# Reading a minibinder interface, one variant at a time

The target is a DUF2541 family protein from Alphaproteobacteria.

Target sequence: MHLKRAAVLVGALGLAALAAQPSFARDRGPDHWEQLGCQKVGFLVDRDVIRVGRRDGKFSAIRLEVSGNTVFMNDLRVVYGNGAPDDIAVRSEIRDGGQTRALDLKGRGERVIDRIEMTYRAKPNFKGSAKVCVMGLT

Starting minibinder: DEETAEELIERIMEIMEKIIDEVEKLKDYGPKKKFNYRELQKYIDKALRETFKRMKKELKKYKDDPEKLRKVLREILEEQKNVLKFLKKLEQ

Co-folded model of the target and the binder:
């Protein structure tokens, strides 16, 4: 019965079970926010576009982060990889150093973003231009 | 009894908000346009930025001369009012 003991040893060495612990268990850590792009915001209402594209992967939500000055948002639109638009409601005023909550994208799971379109202005004050960065949640 | 420099700056910024609103109204002026709307926006944005740069310089220059500072700020306030009047005339 030499071969049956050797076969049991090989079956017990099914090291896939030992190796299955390390990486997959840890991949469910905290969500990751990736910067999709930033735009400079002047005092007059203007429309800016952040192109994202397929290279940056898929996202389940976005978040706006504002610095430099206060921003007044008029419109926020996400255009998905398939061309479908998503007009997202967002607070009209985001103060310097402020951010939005996570703004969920339409559909189940993660989506490819083609571009993000924003219409906004900064507050006219000594702080000057604002910066708006869009973050994507993976 | 007189307006402070801070109060004058607040009035200047309030007029700037009205200037921005007035420029937005001009976006919808089609057949009566005597100007390129996009170039007007760029011009006004630059003018507002230069006004803040000027006020910053004057605040430093006259930090120990509040009467001269207020005089300069009143001049700037009148300039902003004139810009607003000009923009309102473009609606006519």
């Amino acid at each position: 019965m030499h071969l049956k003991r050797a076969a049991v040893l090989v079956g017990a060495l099914g090291l896939a079970a030992l190796a299955a612990q390390p990486s997959f268990a840890r991949d469910r850590g905290p969500d990751h926010w990736e910067q999709l792009g930033c735009q400079k915001v002047g005092f007059l209402v203007d429309r800016d576009v952040i192109r994202v594209g397929r290279r940056d992967g898929k996202f389940s939500a976005i978040r706006l982060e504002v610095s430099g000055n206060t921003v007044f948002m008029n419109d926020l639109r996400v255009v998905y990889g398939n061309g479908a638009p998503d007009d997202i409601a967002v607070r009209s005023e985001i103060r310097d150093g402020g951010q939005t909550r996570a703004l969920d994208l339409k559909g189940r799971g993660e989506r490819v973003i083609d571009r993000i379109e924003m219409t906004y202005r900064a507050k006219p004050n000594f702080k000057g231009s604002a910066k708006v960065c869009v973050m994507g949640l993976t | 009894d007189e307006e402070t420099a801070e109060e004058l700056i607040e009035r200047i910024m309030e007029i700037m908000e009205k200037i921005i609103d007035e420029v937005e109204k001009l976006k919808d002026y089609g057949p009566k346009k005597k100007f390129n709307y996009r170039e007007l926006q760029k011009y006004i944005d630059k003018a507002l930025r230069e006004t803040f740069k000027r006020m910053k310089k004057e605040l430093k220059k006259y930090k120990d001369d509040p009467e001269k500072l207020r005089k300069v700020l009143r001049e700037i306030l009148e300039e902003q009012k004139n810009v607003l009047k000009f923009l309102k005339k473009l609606e006519q």

None of these binders has been made or tested, so every structure and every effect on binding is a computed prediction.

## Variant 1: R49N

A quick computational pass on R49N suggests that it is binding-neutral. Arg49, in the binder's second helix, rests against the target's Phe43, and asparagine keeps that contact. Neither arginine's length nor its charge appears essential here. The starting design remains the running best.

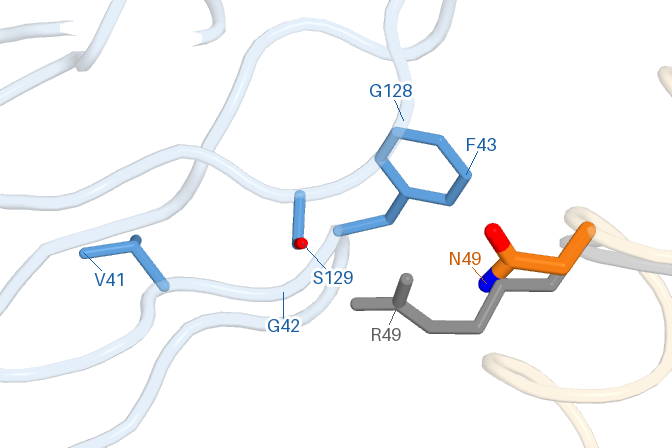
R49N beside the target's Gly42, Phe43 and Ser129, with the old side chain in gray, the new one in orange and target residues in blue. Dashes in these pictures mark polar contacts in a single prediction; only those that persist from model to model count as bonds in the text.

## Variant 2: R38T and R49S

Once R38T and R49S are introduced, the binder is predicted to bind more weakly. Both lie in helix 2. Arg38 forms a salt bridge with the target's Asp46, which the short, neutral threonine cannot replace, while Ser49 only grazes the target's Phe43. The binder's Ile20 also loses touch with the target's Phe43 and Arg121. Either mutation could be responsible, and neither is kept.

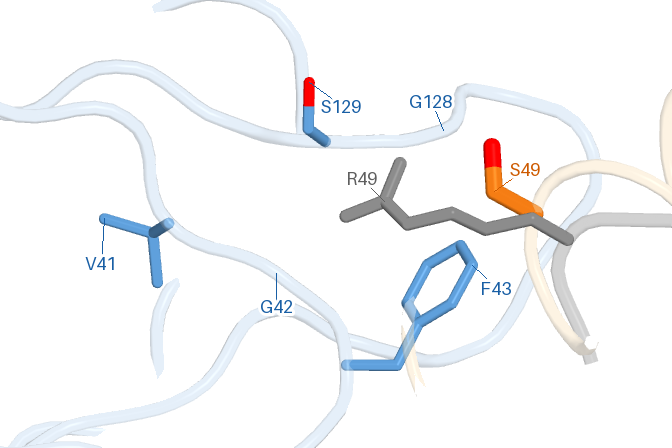
R49S with the target's Val41, Gly42, Phe43 and Ser129.

## Variant 3: M16L and Y29K

Our model suggests that M16L with Y29K hinders recognition of the target. In helix 1, Met16 lies against the target's Pro124, a contact that leucine fails to hold. Position 29, in the same helix, stays clear of the target with either side chain. The salt bridge from the binder's Glu17 to the target's Arg121 also disappears. Leucine's shorter reach is a plausible cause, though Y29K could act indirectly. The running best is unchanged.

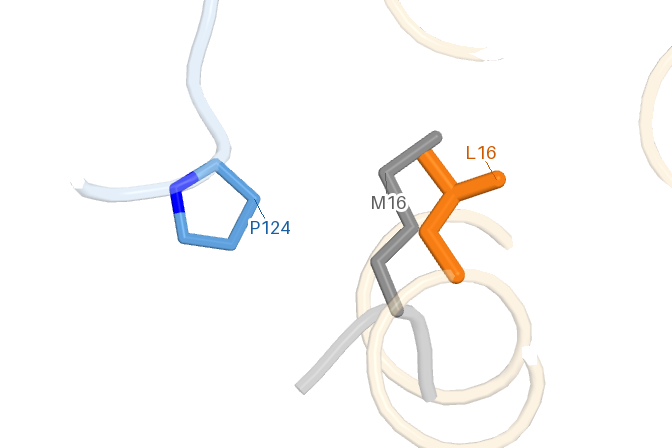
M16L beside the target's Pro124.

## Variant 4: M16I and D45E

Against this target, M16I with D45E is a probable wash in the prediction. Ile16 preserves the contact with the target's Pro124. In helix 2, Asp45 touches the target's Leu44 and hydrogen-bonds to the backbone of Phe43; Glu45 bonds to both backbones and lies along Gly42, Phe43 and Leu44. Meanwhile, the binder's Ile9 lets go of the target's Phe126, and Ile20 of Arg121. Gains and losses may cancel, and the pair is not adopted.

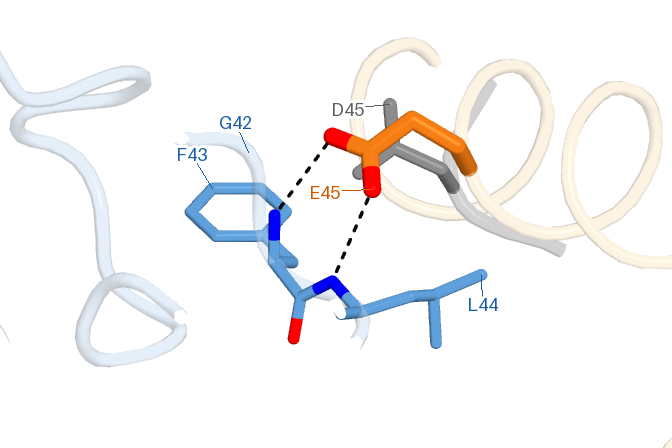
D45E along the target's Gly42, Phe43 and Leu44.

## Variant 5: R49I

At a quick pass, R49I seems neutral for predicted binding. Isoleucine meets the target's Phe43 as arginine does, so this contact accepts polar and nonpolar side chains alike. Notice that the binder's Glu17 loses its salt bridge to the target's Arg121 without an overall penalty, perhaps because small gains near the target's Gly42 and Leu44 compensate. The starting design stays.

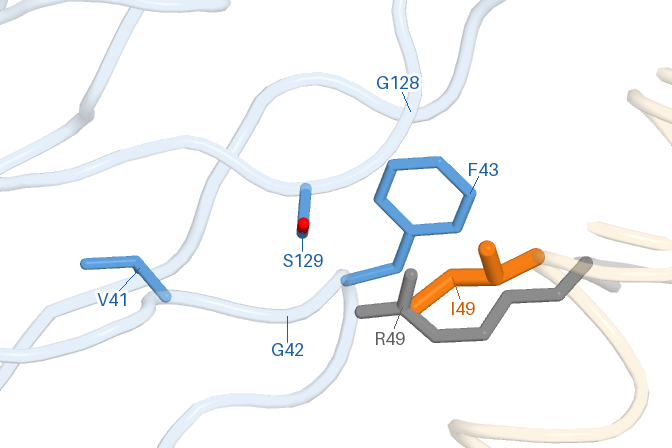
R49I next to the target's Gly42, Phe43 and Ser129.

## Variant 6: M16W and R49T

With M16W and R49T in place, the binder is expected to bind far more weakly. The model cannot settle on a reliable complex, so there are no new contacts to read. Since position 49 tolerates both asparagine and isoleucine, suspicion falls on tryptophan, whose rigid rings may not fit where methionine meets the target's Pro124. That remains an inference, and both mutations are dropped.

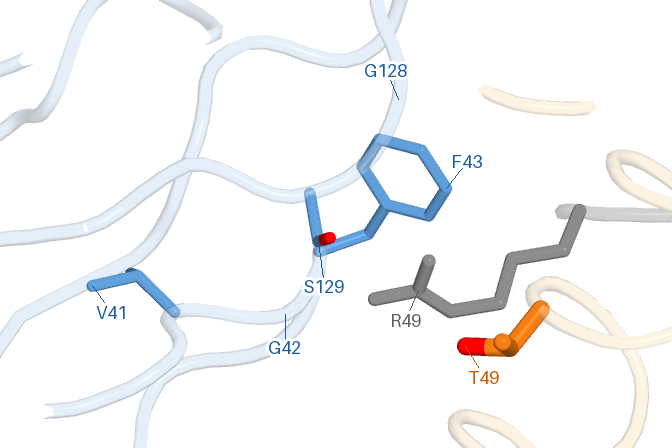
R49T and the target's Val41, Gly42, Phe43 and Ser129.

## Variant 7: I9F and I20Y

The model suggests that I9F with I20Y severely hinders recognition of the target. Again, no trustworthy bound arrangement emerges. In the running best, these helix 1 residues both make nonpolar contacts: Ile9 with the target's Phe126, and Ile20 with Phe43, Leu44, Arg121 and Pro124. Aromatic rings could crowd either site, particularly the well-surrounded position 20. Both isoleucines stay.

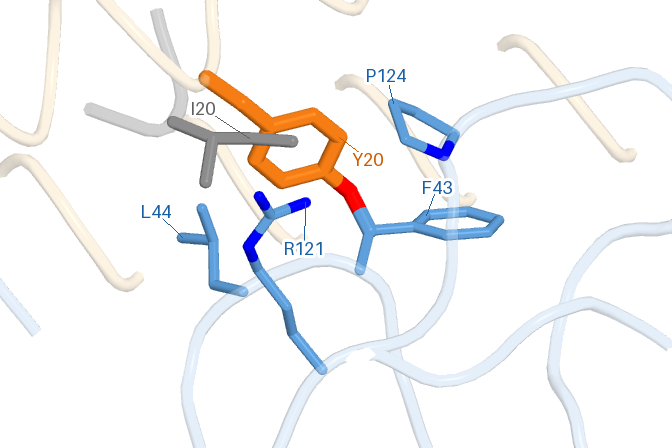
I20Y among the target's Phe43, Leu44, Arg121 and Pro124.

## Variant 8: D45E

D45E alone is a probable improvement in predicted binding. Glutamate carries aspartate's charge on a side chain one methylene longer. It keeps the hydrogen bond to the backbone of the target's Phe43, adds one to Leu44, and extends its contact across Gly42, Phe43 and Leu44. The extra reach apparently lets the carboxylate engage this loop's backbone NH groups more fully.

This also suggests that M16I offsets the benefit in variant 4. The D45E design becomes the running best.

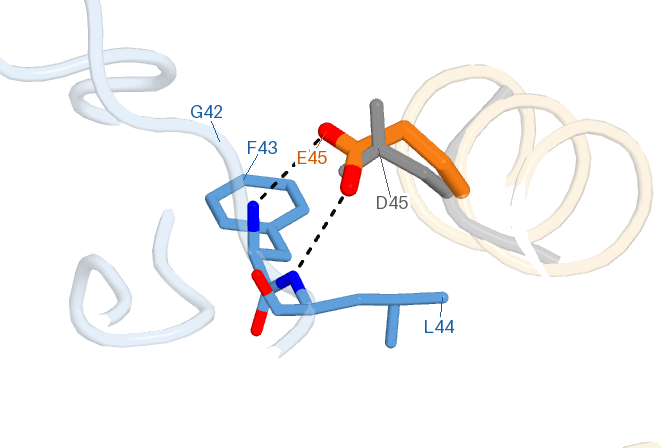
D45E against the target loop of Gly42, Phe43 and Leu44.

## Variant 9: E17Y and M55L

A quick modelling pass indicates that E17Y with M55L hurts binding badly. Tyr17 still touches the target's Pro124 but cannot form glutamate's salt bridge with Arg121. Leu55, in helix 2, retains methionine's contact with the target's Phe126. In addition, the binder's Ile9, Met13 and Met16 lose their respective target partners, Phe126, Asn125 and Pro124. Since variant 5 survives losing the salt bridge, this wider loosening of helix 1 may matter more. Neither mutation is carried forward.

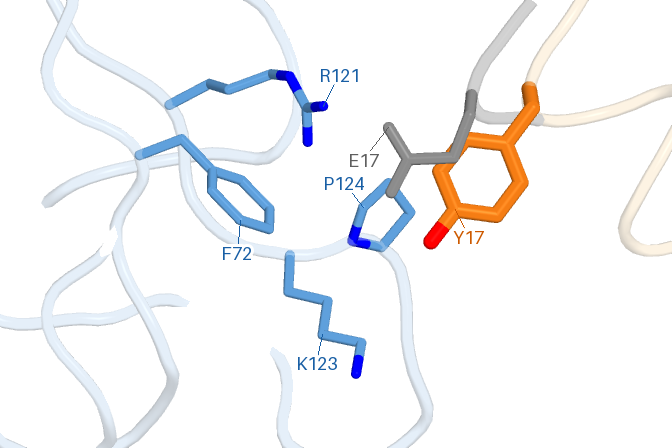
E17Y near the target's Phe72, Arg121, Lys123 and Pro124.

## Variant 10: R38M and E45S

Once R38M and E45S are introduced, the modelled binding becomes weaker. In the current running best, Arg38 no longer holds a stable contact with the target, and methionine makes none either. Ser45 touches only the target's Leu44 and gives up both of glutamate's backbone hydrogen bonds. The binder's Arg49 also loses a hydrogen bond to the target's Ser129. Serine's short reach is the likelier cause, although it is not isolated. The running best stands.

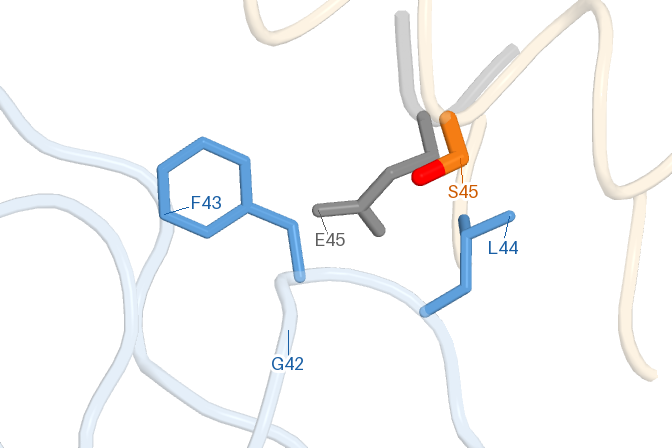
E45S beside the target's Gly42, Phe43 and Leu44.

## Variant 11: M13N

Our model suggests that M13N hinders recognition of the target. Met13, in helix 1, leans on the target's Asn125, whereas asparagine merely brushes Pro124. The binder's Ile9 also slips from the target's Phe126. A polar target residue does not necessarily call for a polar partner: methionine's long, flexible chain probably supplies surface contact that asparagine cannot. Met13 is retained.

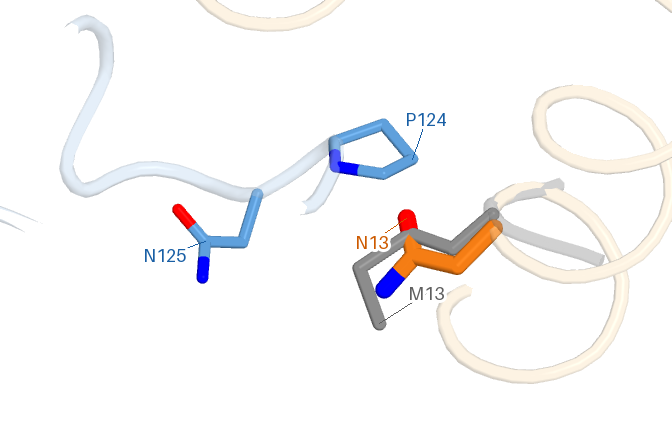
M13N near the target's Pro124 and Asn125.

## Variant 12: R38K

For predicted binding, R38K is probably a wash. Lysine preserves the positive charge, and neither side chain engages the target consistently in this background. The starting design's salt bridge to the target's Asp46 therefore seems dispensable by now, though this swap does not test whether the charge itself matters. The running best keeps Arg38.

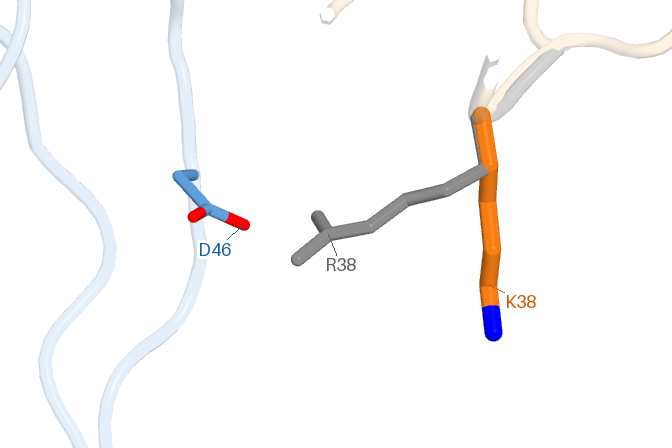
R38K and the target's Asp46.

## Variant 13: I20D and E45V

On a quick computational pass, I20D with E45V seems to hurt binding severely. No dependable complex is found, so we reason from the old contacts. Aspartate would place a charge where Ile20 meets the target's nonpolar Phe43, Leu44 and Pro124. Valine's side chain cannot make Glu45's hydrogen bonds to the target backbone. Either change could be costly, and both are discarded.

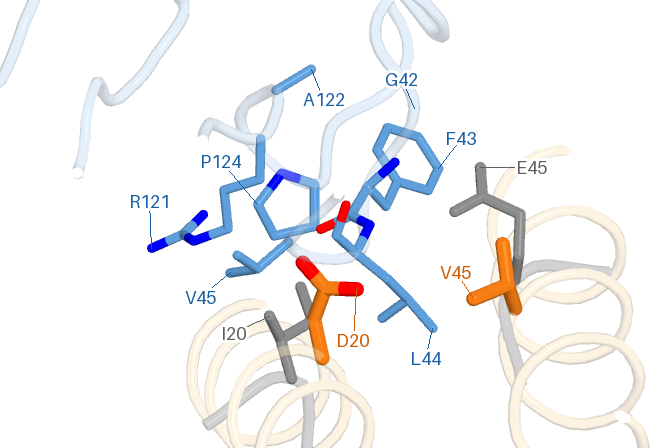
I20D and E45V laid onto the earlier design's pose, near the target's Phe43, Leu44, Arg121 and Pro124.

## Variant 14: E3D and Q41H

Once E3D and Q41H are introduced, the design is predicted to be a tighter binder. Position 3, in a loop near the binder's N-terminus, has no lasting target contact before or after. In helix 2, His41 keeps glutamine's contact with the target's Leu44 and its hydrogen bond to the Val45 backbone, and also reaches Asp46. The binder's Val23 and Leu48 close in on the target's Leu44.

Histidine's ring plausibly adds surface while preserving the hydrogen bond, but no variant separates it from E3D. Both join D45E in the new running best.

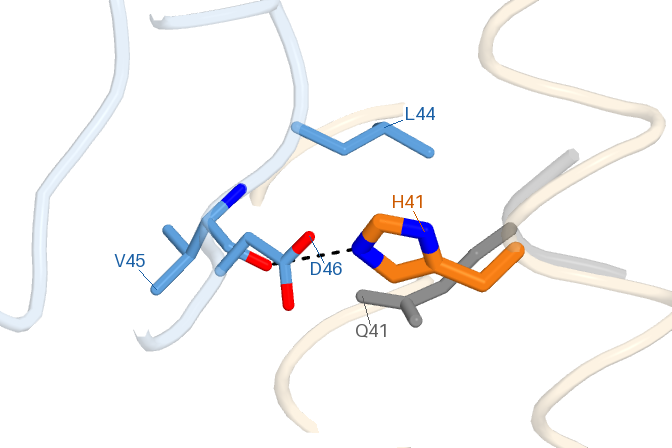
Q41H beside the target's Leu44, Val45 and Asp46.

## Variant 15: E17R and E24I

The model suggests that E17R with E24I strongly hinders recognition of the target. Arg17 replaces the salt bridge to the target's Arg121 with a potentially repulsive like charge, and hardly reaches Pro124. Ile24, further along helix 1, keeps glutamate's contact with the target's Val45. The binder's Met16 and Ile20 also lose the target's Pro124 and Phe43, respectively. Charge reversal is an appealing explanation, but E24I may contribute. Neither is kept.

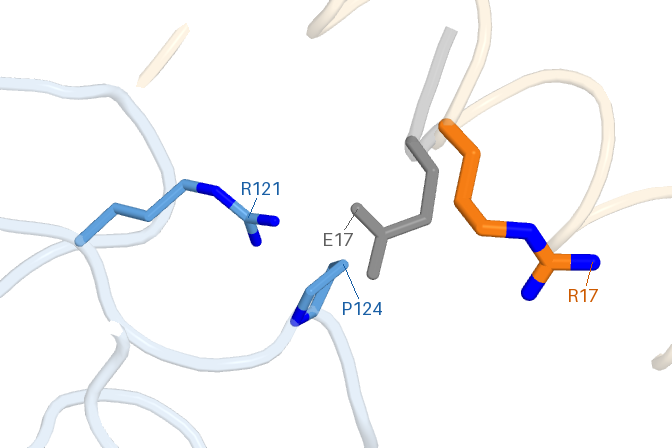
E17R near the target's Arg121 and Pro124.

## Variant 16: I44V

I44V comes out of the prediction as a probable wash. The binder's Ile44, in helix 2, touches the target's Leu44, and valine does so with one carbon fewer. Elsewhere, the binder's Arg49 loses its hydrogen bond to the target's Ser129 but also moves away from the like-charged Lys40, changes that may offset each other. The running best is unchanged.

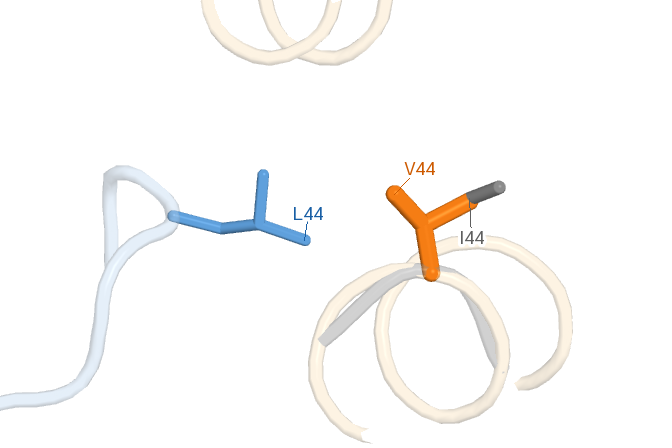
The binder's I44V against the target's Leu44.

## Variant 17: E24M

A quick pass on E24M predicts that it hurts binding. Methionine touches the target's Val45 just as glutamate does, while the binder's Leu48 loses contact with the target's Leu44. These contacts do not clearly explain the decline. Still, a nonpolar neighbor evidently does not guarantee a benefit from a more hydrophobic side chain. Glu24 stays.

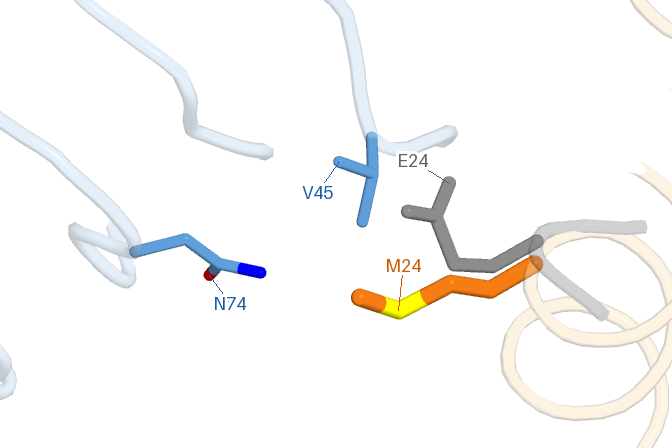
E24M with the target's Val45 and Asn74.

## Variant 18: M55Q

With M55Q introduced, the binder is expected to bind more weakly. Glutamine still reaches the target's Phe126, but offers its aromatic ring a polar amide in place of methionine's thioether. The binder's Met13 and Met16 also lose the target's Asn125 and Pro124. Poorer nonpolar packing at position 55 may thus unsettle the neighboring helix. The mutation is not adopted.

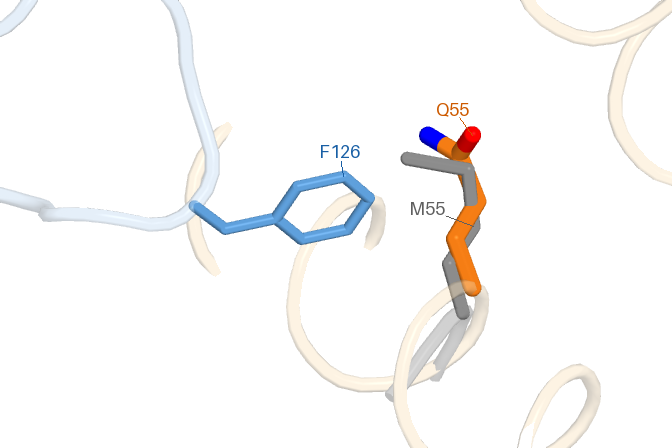
M55Q against the target's Phe126.

## What the target asks of a binder

The best design overall is variant 14, which carries E3D, Q41H and D45E. It is predicted to bind far better than the starting design, with a confidently modelled interface.

Its sequence: DEDTAEELIERIMEIMEKIIDEVEKLKDYGPKKKFNYRELHKYIEKALRETFKRMKKELKKYKDDPEKLRKVLREILEEQKNVLKFLKKLEQ

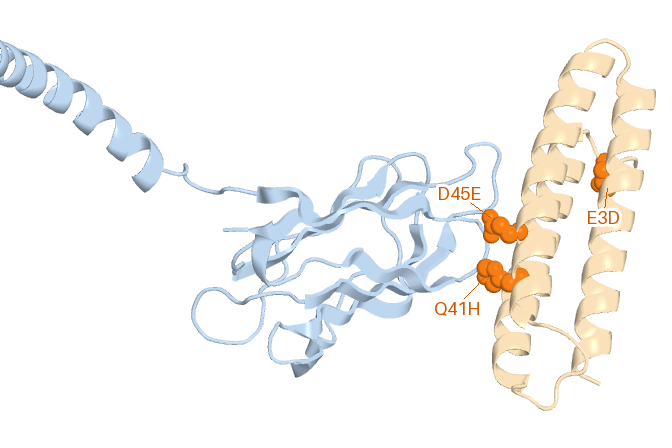
The whole final complex, with the target in pale blue, the binder in pale orange and the side chains that differ from the start as orange spheres.

The predictions favor two helices that grip two target loops, Gly42 to Val45 and Pro124 to Phe126. At the first loop, they favor hydrogen bonds to the target backbone. Glutamate at binder position 45 is the best-supported gain, and histidine at 41 is favored in combination with E3D. Around these, the binder's Ile20, Val23, Ile44 and Leu48 cover the target's Leu44, with Ile20 and Leu48 also meeting Phe43.

At the second loop, the predictions favor nonpolar side chains: the binder's Met13 against the target's Asn125, Met16 against Pro124, and Ile9, Met55 and Leu59 around Phe126. The binder's Phe52, never varied, spans both loops, as does Ile20. Glutamate remains the preferred residue at 17, opposite the target's Arg121, and at 24, beside Val45. There is some latitude at binder positions 38 (lysine), 44 (valine) and 49 (asparagine or isoleucine, tried in the starting design).

The clearest things to avoid are polar amides in place of Met13 or Met55, and methionine at 24. Paired mutations also argue, less directly, against large aromatics at 9, 16, 17 or 20, a negative charge at 20, a positive charge at 17, and side chains at 45 that cannot hydrogen-bond to the target's backbone.